The antibody Fv described here covers a mixed surface of a Ligilactobacillus minor capsid protein: an acidic stretch of helix near the N terminus, a loop bearing tyrosines, and strands that display arginines among nonpolar side chains. Every structure and every effect on binding below is a computational prediction, not a measurement.

Target sequence: MIDLEERLQEAITSANLDLPTELYSGYLSGLDTPELRLMLLPGSQTIEEDMVGNKTRQFLAEVRMRDDDESRIQDTLYKIASFLDSEAFNLQSGNSSFTFTDLTITDFPHLIYADEGGKLIYTLDFSLTVDTYANGKD

Starting Fv: VH: EVKLVESGGGLVQPGGSLKLSCAASGITFSESYMSWVRQTPEKRLEWVAYISTLGSVAYYPDTVKGRFTISRDNAKNSLYLQMSSLRSEDTAMYYCARLGLGKGSDYDEDVWGAGTTVTVSS VL: DIQMTQSPSSLSASLGGKVTITCKASQDIDDELAWYQHKPGKGPRLLIQYASILQPDIPSRFTGSGSGRDYSFSISNLEPEDIAIYYCLQYLDGFTFGGGTQLEIK

A model of the two together, with the target as the first chain:
Amino acid sequence: MIDLEERLQEAITSANLDLPTELYSGYLSGLDTPELRLMLLPGSQTIEEDMVGNKTRQFLAEVRMRDDDESRIQDTLYKIASFLDSEAFNLQSGNSSFTFTDLTITDFPHLIYADEGGKLIYTLDFSLTVDTYANGKD
Amino acid sequence: EVKLVESGGGLVQPGGSLKLSCAASGITFSESYMSWVRQTPEKRLEWVAYISTLGSVAYYPDTVKGRFTISRDNAKNSLYLQMSSLRSEDTAMYYCARLGLGKGSDYDEDVWGAGTTVTVSS
Amino acid sequence: DIQMTQSPSSLSASLGGKVTITCKASQDIDDELAWYQHKPGKGPRLLIQYASILQPDIPSRFTGSGSGRDYSFSISNLEPEDIAIYYCLQYLDGFTFGGGTQLEIK
Repeated sequence: MIDLEERLQEAITSANLDLPTELYSGYLSGLDTPELRLMLLPGSQTIEEDMVGNKTRQFLAEVRMRDDDESRIQDTLYKIASFLDSEAFNLQSGNSSFTFTDLTITDFPHLIYADEGGKLIYTLDFSLTVDTYANGKD
Repeated sequence: EVKLVESGGGLVQPGGSLKLSCAASGITFSESYMSWVRQTPEKRLEWVAYISTLGSVAYYPDTVKGRFTISRDNAKNSLYLQMSSLRSEDTAMYYCARLGLGKGSDYDEDVWGAGTTVTVSS
Repeated sequence: DIQMTQSPSSLSASLGGKVTITCKASQDIDDELAWYQHKPGKGPRLLIQYASILQPDIPSRFTGSGSGRDYSFSISNLEPEDIAIYYCLQYLDGFTFGGGTQLEIK
């Protein structure tokens, strides 16, 4: 199993960004503010494959924040975006399932949900390019 | 084989307590988002609890908050639902679920158990 | 809370036919909608996520469409094994299931 999502969650959590709540991999509960979640999206694609079956793959990811304080959302998601976009950013697999090559912000923080109770959800969208290996994943 | 097996259901009086268990196999349980979902006699599906991969965060809808506690033991690949102050409206088939919605192709797919029945009746 | 209104509550159709089930959300849910099949004695089975993405090993005669607040699910070339209850689920903000649709084959 590729451990990309877990390593990504750990990297953001360990970056000392003064986040207002913990970042968890998973779904928004709809019950809490602030609430901050990371997820890999469906629709990963193989960009290249070599003759032994090693692949360069692109994964889509998002960080979502639910809150009633729009300034806190903007500050939090921008801090995460700046960290992900930094030259020093890197990920290392804990089980040799991938080698990280690149991360690109595809959509900066934007609103995707607002209810009459003043709750907002913003999303930060990005892609990760990694190499994966034919024999190391089973 | 990927498998979730619920147990611990039964008949209980209103105000009583019951603990459900879910044994997982064939998945990387410690990296899984786990839920309990129930189907009422009217055939409605209702989400009742959600727990993060390490068990540090748990969420409940208002209908069960304060009465139900989700927990996990990653060393035993097991999920639990402690139910207390049970009411007749808690009568349902309870499913253990590993949610796969929104996940990339390299993660395990959505997986559900076959359920365990809880009947709350005087 | 996001409410999900699923229609119809029951449905009867002929083998080989086509049926359509709809779900309407109380608010825009950004395509974060799934369709589940549930048969007695088994757990629910995920068919479609993100409104239209078919899951592996699910036949292509199952389809999903829609956006915003209005979503549809269709089964074509109906087979006896399709007798089940079908549910939509929004997962944008918490989890809300539709009320379900019982499909029968006449």

Numbering runs sequentially along each chain and follows no antibody scheme. Binder residues carry the prefix VH or VL, and all others belong to the target.

In the starting model, target Y27 is surrounded by VH Y33, VH Y50, VH L99, VH L101 and VL F95. Nearby, VL E32 and VL D93 form salt bridges with R64 and R66, respectively. Each variant makes one swap in the incumbent, the best design up to that point, and is compared with it.

VH L101W, in CDR-H3, comes out far behind in the prediction. The leucine packs against Y27 and hydrogen-bonds to it through its backbone. Tryptophan still touches Y27, but that bond disappears, as does the one from the VH L99 backbone. The bulky indole probably displaces the loop, and new packing of VL I53 against P42 does not compensate.

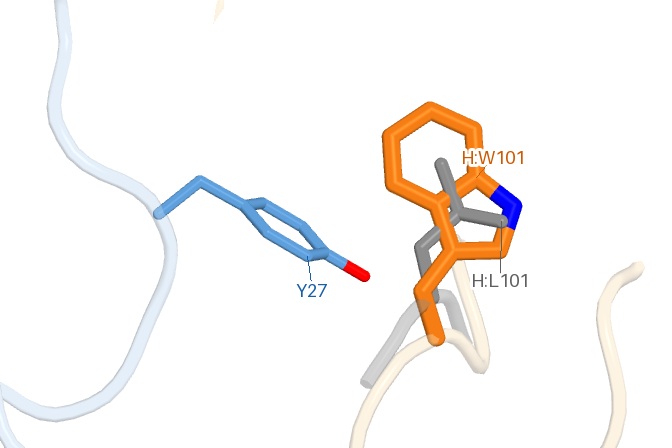
VH L101W beside Y27, with the old side chain in gray, the new one in orange and the target in blue. Only one of the repeated predictions is pictured each time, with dashes for its possible hydrogen bonds; the text counts only contacts that most of the models share.

With VH L99D, in the same loop, predicted binding is weaker. Aspartate stays against Y27 and replaces the backbone hydrogen bond with one from its side chain, while contacts with M1 and P42 appear elsewhere. The likely cost is that of placing a charge where a nonpolar group lay against the ring.

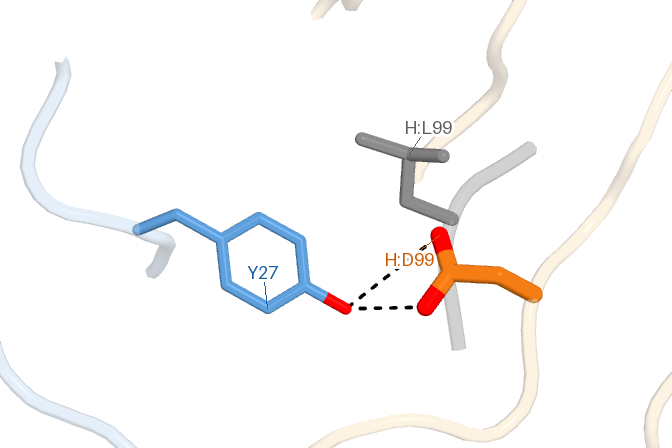
VH L99D and target Y27.

VH K103F, also in CDR-H3, is expected to reduce affinity. The lysine's salt bridge with E5 gives way to packing against L41, which suggests that nonpolar contact alone is a poor substitute for a polar interaction here.

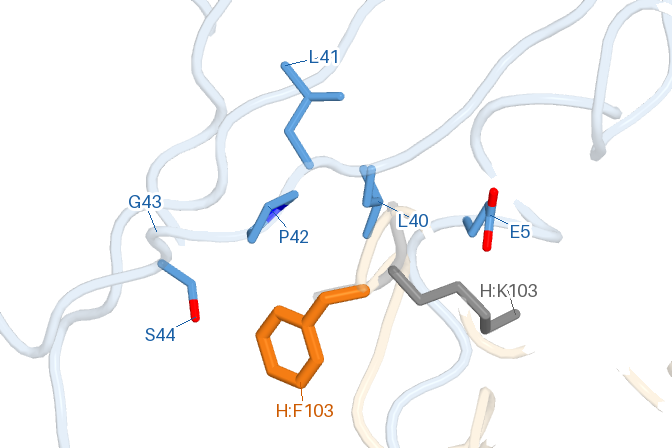
VH K103F with E5 and the L40 to S44 segment.

The CDR-H1 swap VH Y33W is predicted to stabilize the complex, and this variant becomes the incumbent. Tyrosine hydrogen-bonds to E5 and lies along S25, G26 and Y27, whereas tryptophan rests on Y24 and bonds to the S25 backbone. VH S56 also gains a hydrogen bond to Y24, and VL Y91 meets Y27. The indole, a broad ring with an NH donor, appears to match this loop's aromatic surface and accessible backbone.

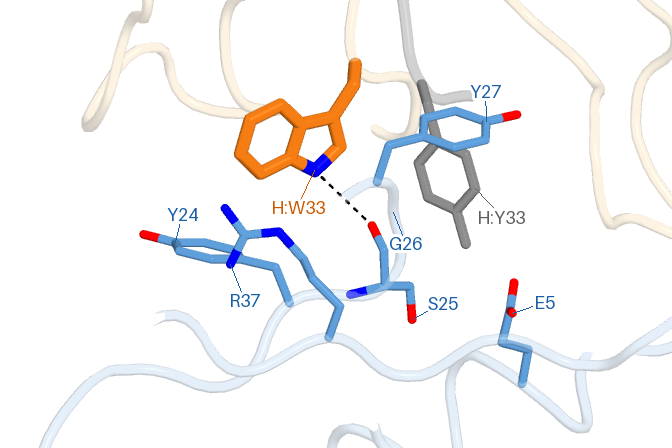
VH Y33W with E5, Y24 to Y27, and R37.

Predicted binding is much weaker for VL G94L, in CDR-L3. The glycine makes a main-chain hydrogen bond with the backbone of L28. The leucine variant cannot be placed reliably on the target, so its contacts are unknown. Such a close approach may leave no room for a large side chain, or may need a conformation that glycine adopts most easily.

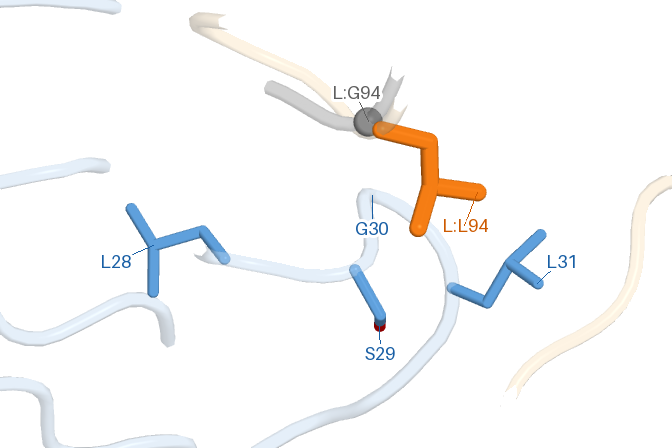
VL G94L superimposed on the incumbent's pose, beside L28 to L31.

VH Y59D, in CDR-H2, is predicted to destabilize the complex. In the incumbent, the tyrosine lies against S29, L31 and D32 and hydrogen-bonds to D32, E35 and R37. Aspartate keeps only the S29 contact and brings a negative charge near D32 and E35, presumably adding repulsion to the loss of reach.

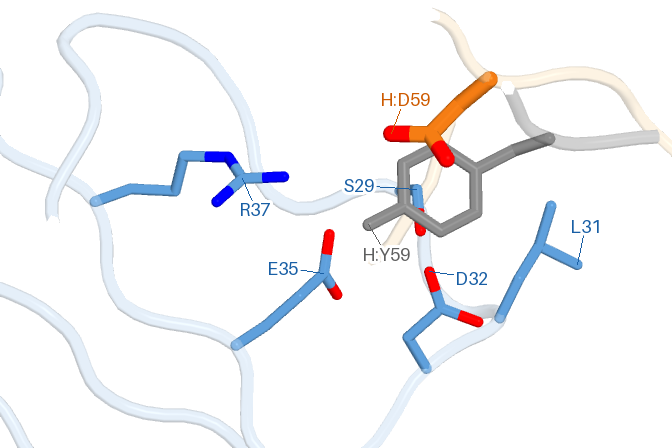
VH Y59D with S29, L31, D32, E35 and R37.

VH D108F leaves predicted affinity essentially unchanged and is not retained. This CDR-H3 aspartate only grazes M1, and phenylalanine finds no lasting partner. Contacts of VH D106 with I2 and of VH Y107 with E5 are lost at little apparent cost.

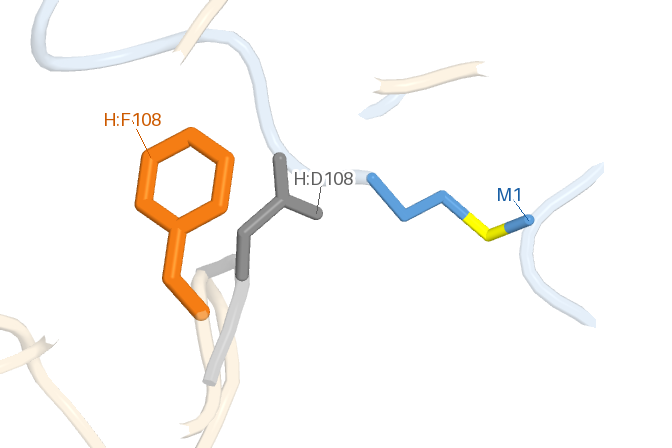
VH D108F and target M1.

The VH Y59F variant comes out behind in the prediction. The ring still meets S29 and L31, but without the hydroxyl it cannot bond to D32, E35 or R37. VH S56 also releases Y24, and VH Y107 releases E5. Since only the hydroxyl is removed, that group appears to matter in its own right.

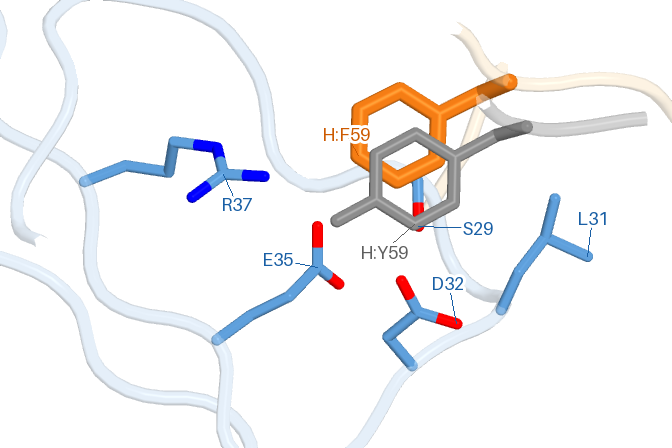
VH Y59F among S29, L31, D32, E35 and R37.

For VH V57T, in CDR-H2, the prediction is about level, and the incumbent stands. Valine and the similarly shaped threonine both merely brush Y24, so the added polarity seems to have little to act on.

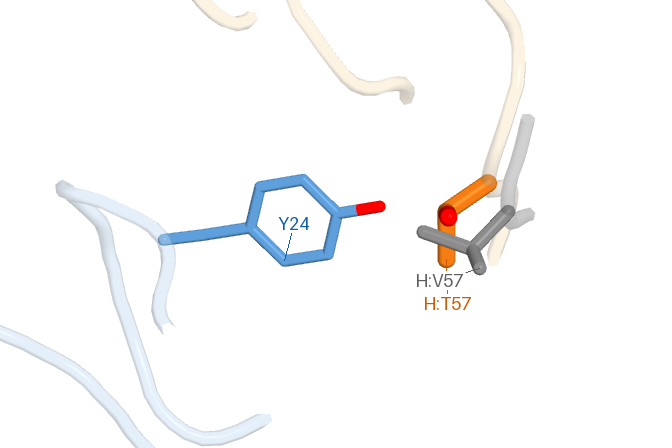
VH V57T next to Y24.

VL D28M, in CDR-L1, has no appreciable effect on predicted binding and is set aside. Either side chain makes only glancing contact with Y113, as might be expected at the rim of an interface.

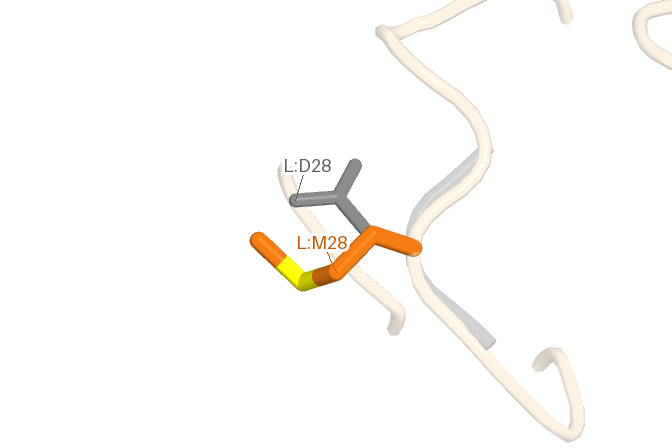
VL D28M, with no target residue near enough to be drawn.

VH L99W is expected to bind about as well as the incumbent, so leucine stays. Tryptophan preserves the packing against Y27, although the backbone hydrogen bond to it is lost, along with the bond from VL Q27 to Y113. Taken with VH L99D, this suggests that a nonpolar side chain matters more here than the backbone bond.

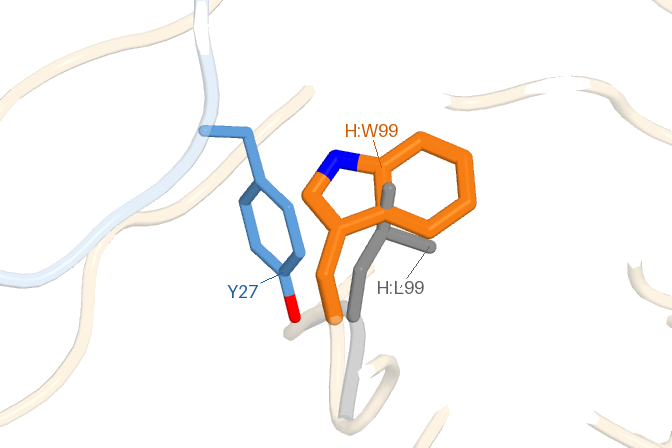
VH L99W beside Y27.

Predicted binding weakens with VH Y59H. Histidine touches only S29 and reproduces none of the tyrosine's hydrogen bonds, while VH S56 parts from Y24 and VL Y91 from Y27. Although aromatic and polar, the imidazole is probably too short to reach the same partners.

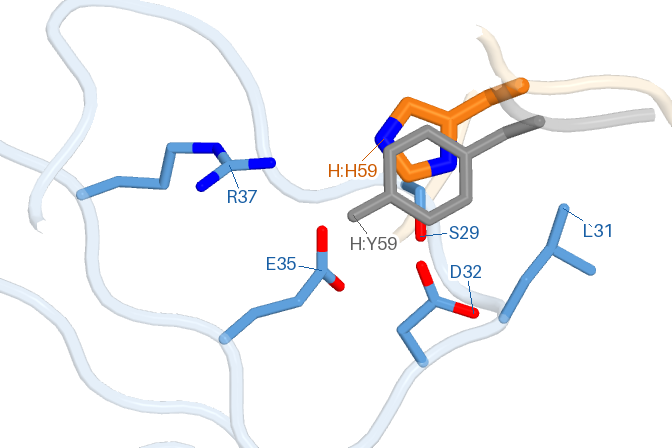
VH Y59H with S29, L31, D32, E35 and R37.

VH Y59I is expected to lower affinity. Again only the S29 contact survives, and VH Y50 loses its hydrogen bond to the Y27 backbone. The swaps at this position imply that the site favors tyrosine's combination of ring, length and terminal hydroxyl.

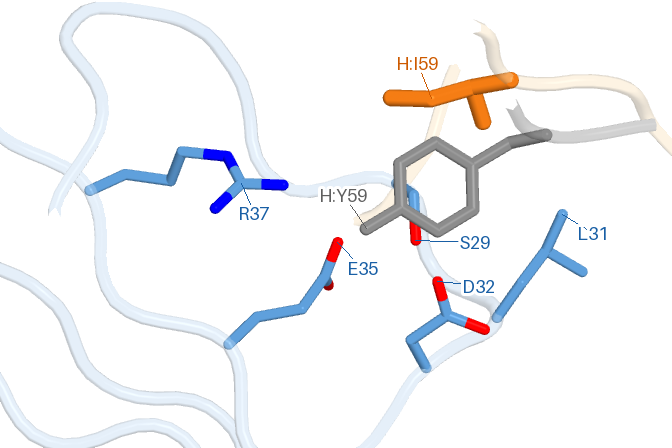
VH Y59I and target S29, L31, D32, E35 and R37.

VH G104S, in CDR-H3, comes out ahead in the prediction and is carried forward. Glycine scarcely reaches P42, whereas serine packs against L40 and pairs with it backbone to backbone. VH K103 gives up its E5 salt bridge and meets M39, and VL Y91 leaves Y27. Because the new hydrogen bond uses the main chain, serine may act by favoring a different loop conformation.

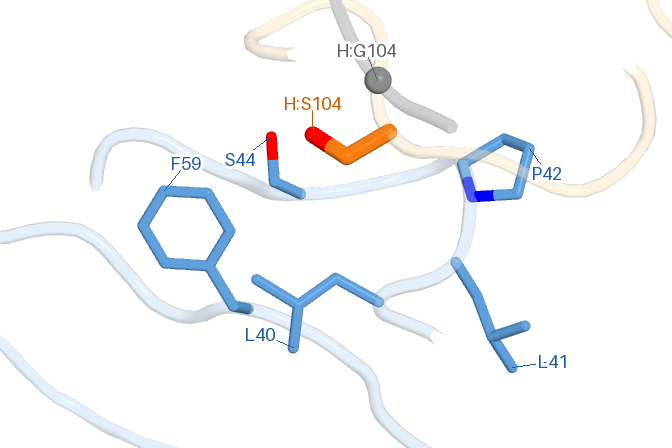
VH G104S with L40, L41, P42, S44 and F59.

The CDR-L3 swap VL D93Y is predicted to make the complex less stable. Aspartate forms a salt bridge with R66 and sits against Y113 and I121, while tyrosine turns toward L28, S29 and G30. VL G94 gains a backbone bond to S29, but other contacts lapse, including that of VL I2 with Y113. Pairing with R66 seems to be worth the aspartate's proximity to the like-charged D115.

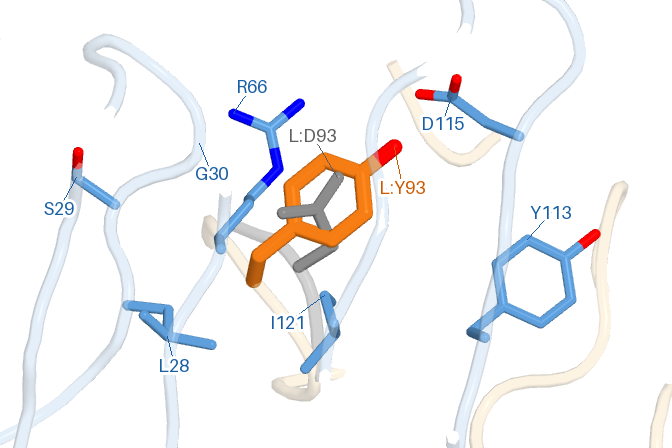
VL D93Y with L28 to G30, R66, Y113, D115 and I121.

VH K103E is expected to enhance affinity and joins the incumbent. The lysine, by now without its salt bridge, lies against Y27 and M39. Glutamate instead packs against L40 and F59, pairs with the L40 backbone through its own, and hydrogen-bonds to both the side chain and backbone of S44. VH S105 gains a bond to R57, while VH Y50 loosens from Y27, VH S56 loses its bond to Y24, and VH D106 nears the like-charged E5. The benefit plausibly comes from a carboxylate finding hydrogen-bond donors at S44, which phenylalanine could not exploit.

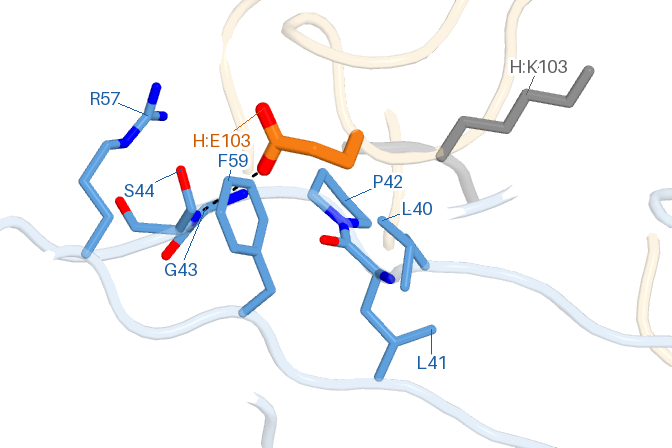
VH K103E with L40 to S44, R57 and F59.

With VH Y50H, in CDR-H2, predicted binding is far weaker. The tyrosine now only skims Y27, and histidine actually packs against it, so local contacts do not explain the result. Farther away, VH E103 loses its hold on L40 and approaches the acidic E5, and VH Y59 leaves L31. The tyrosine may therefore help position the surrounding loops.

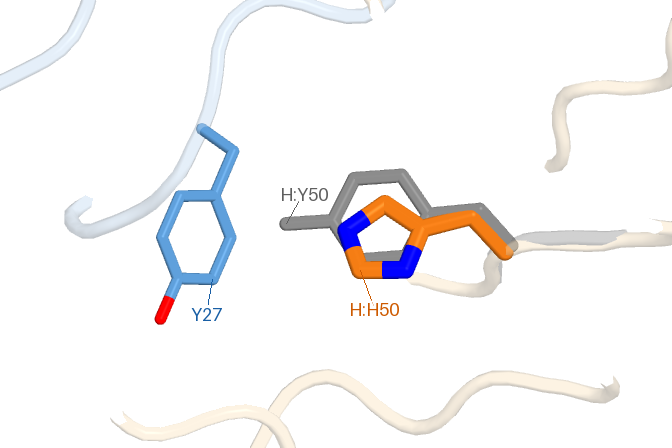
VH Y50H and target Y27.

The best design overall is VH Y33W + VH G104S + VH K103E. Its predicted binding is much stronger than that of the starting Fv, and its interface is modelled with confidence.

Final Fv: VH: EVKLVESGGGLVQPGGSLKLSCAASGITFSESWMSWVRQTPEKRLEWVAYISTLGSVAYYPDTVKGRFTISRDNAKNSLYLQMSSLRSEDTAMYYCARLGLGESSDYDEDVWGAGTTVTVSS VL: DIQMTQSPSSLSASLGGKVTITCKASQDIDDELAWYQHKPGKGPRLLIQYASILQPDIPSRFTGSGSGRDYSFSISNLEPEDIAIYYCLQYLDGFTFGGGTQLEIK

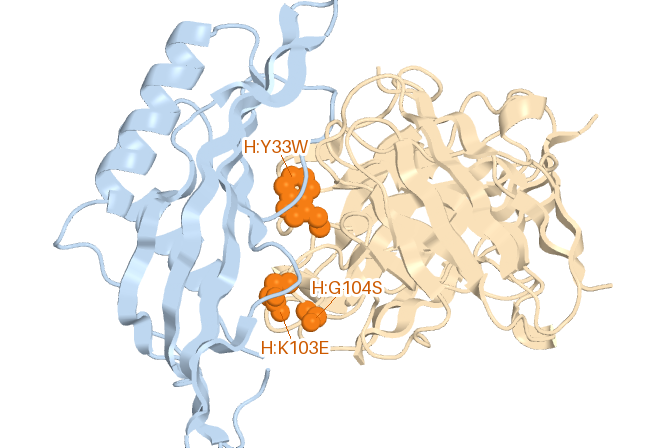
The final complex, with the target in pale blue, the binder in pale orange and the side chains that differ from the start as orange spheres.

Along the target loop that contains Y27, the predictions favor tryptophan at VH 33 for Y24 and S25, leucine at VH 101 and a nonpolar residue at VH 99 against Y27, and glycine at VL 94 beside the L28 backbone. They favor tyrosine at VH 59, whose hydroxyl reaches D32 and R37, and at VH 50, despite its sparse direct contact. In CDR-H3, glutamate at VH 103 suits L40 and S44 when accompanied by serine at VH 104, whose role in the final model appears indirect. Acidic residues at VL 30, VL 32 and VL 93 meet R64 and R66, although only VL 93 is probed by a swap.

The changes to avoid, according to the predictions, are added bulk at VH 101 or VL 94, a negative charge at VH 99, an aromatic ring at VH 103 or VL 93, histidine at VH 50, and loss of the tyrosine at VH 59. The peripheral positions VH 57, VH 108 and VL 28 tolerate the swaps tried but show no predicted gain.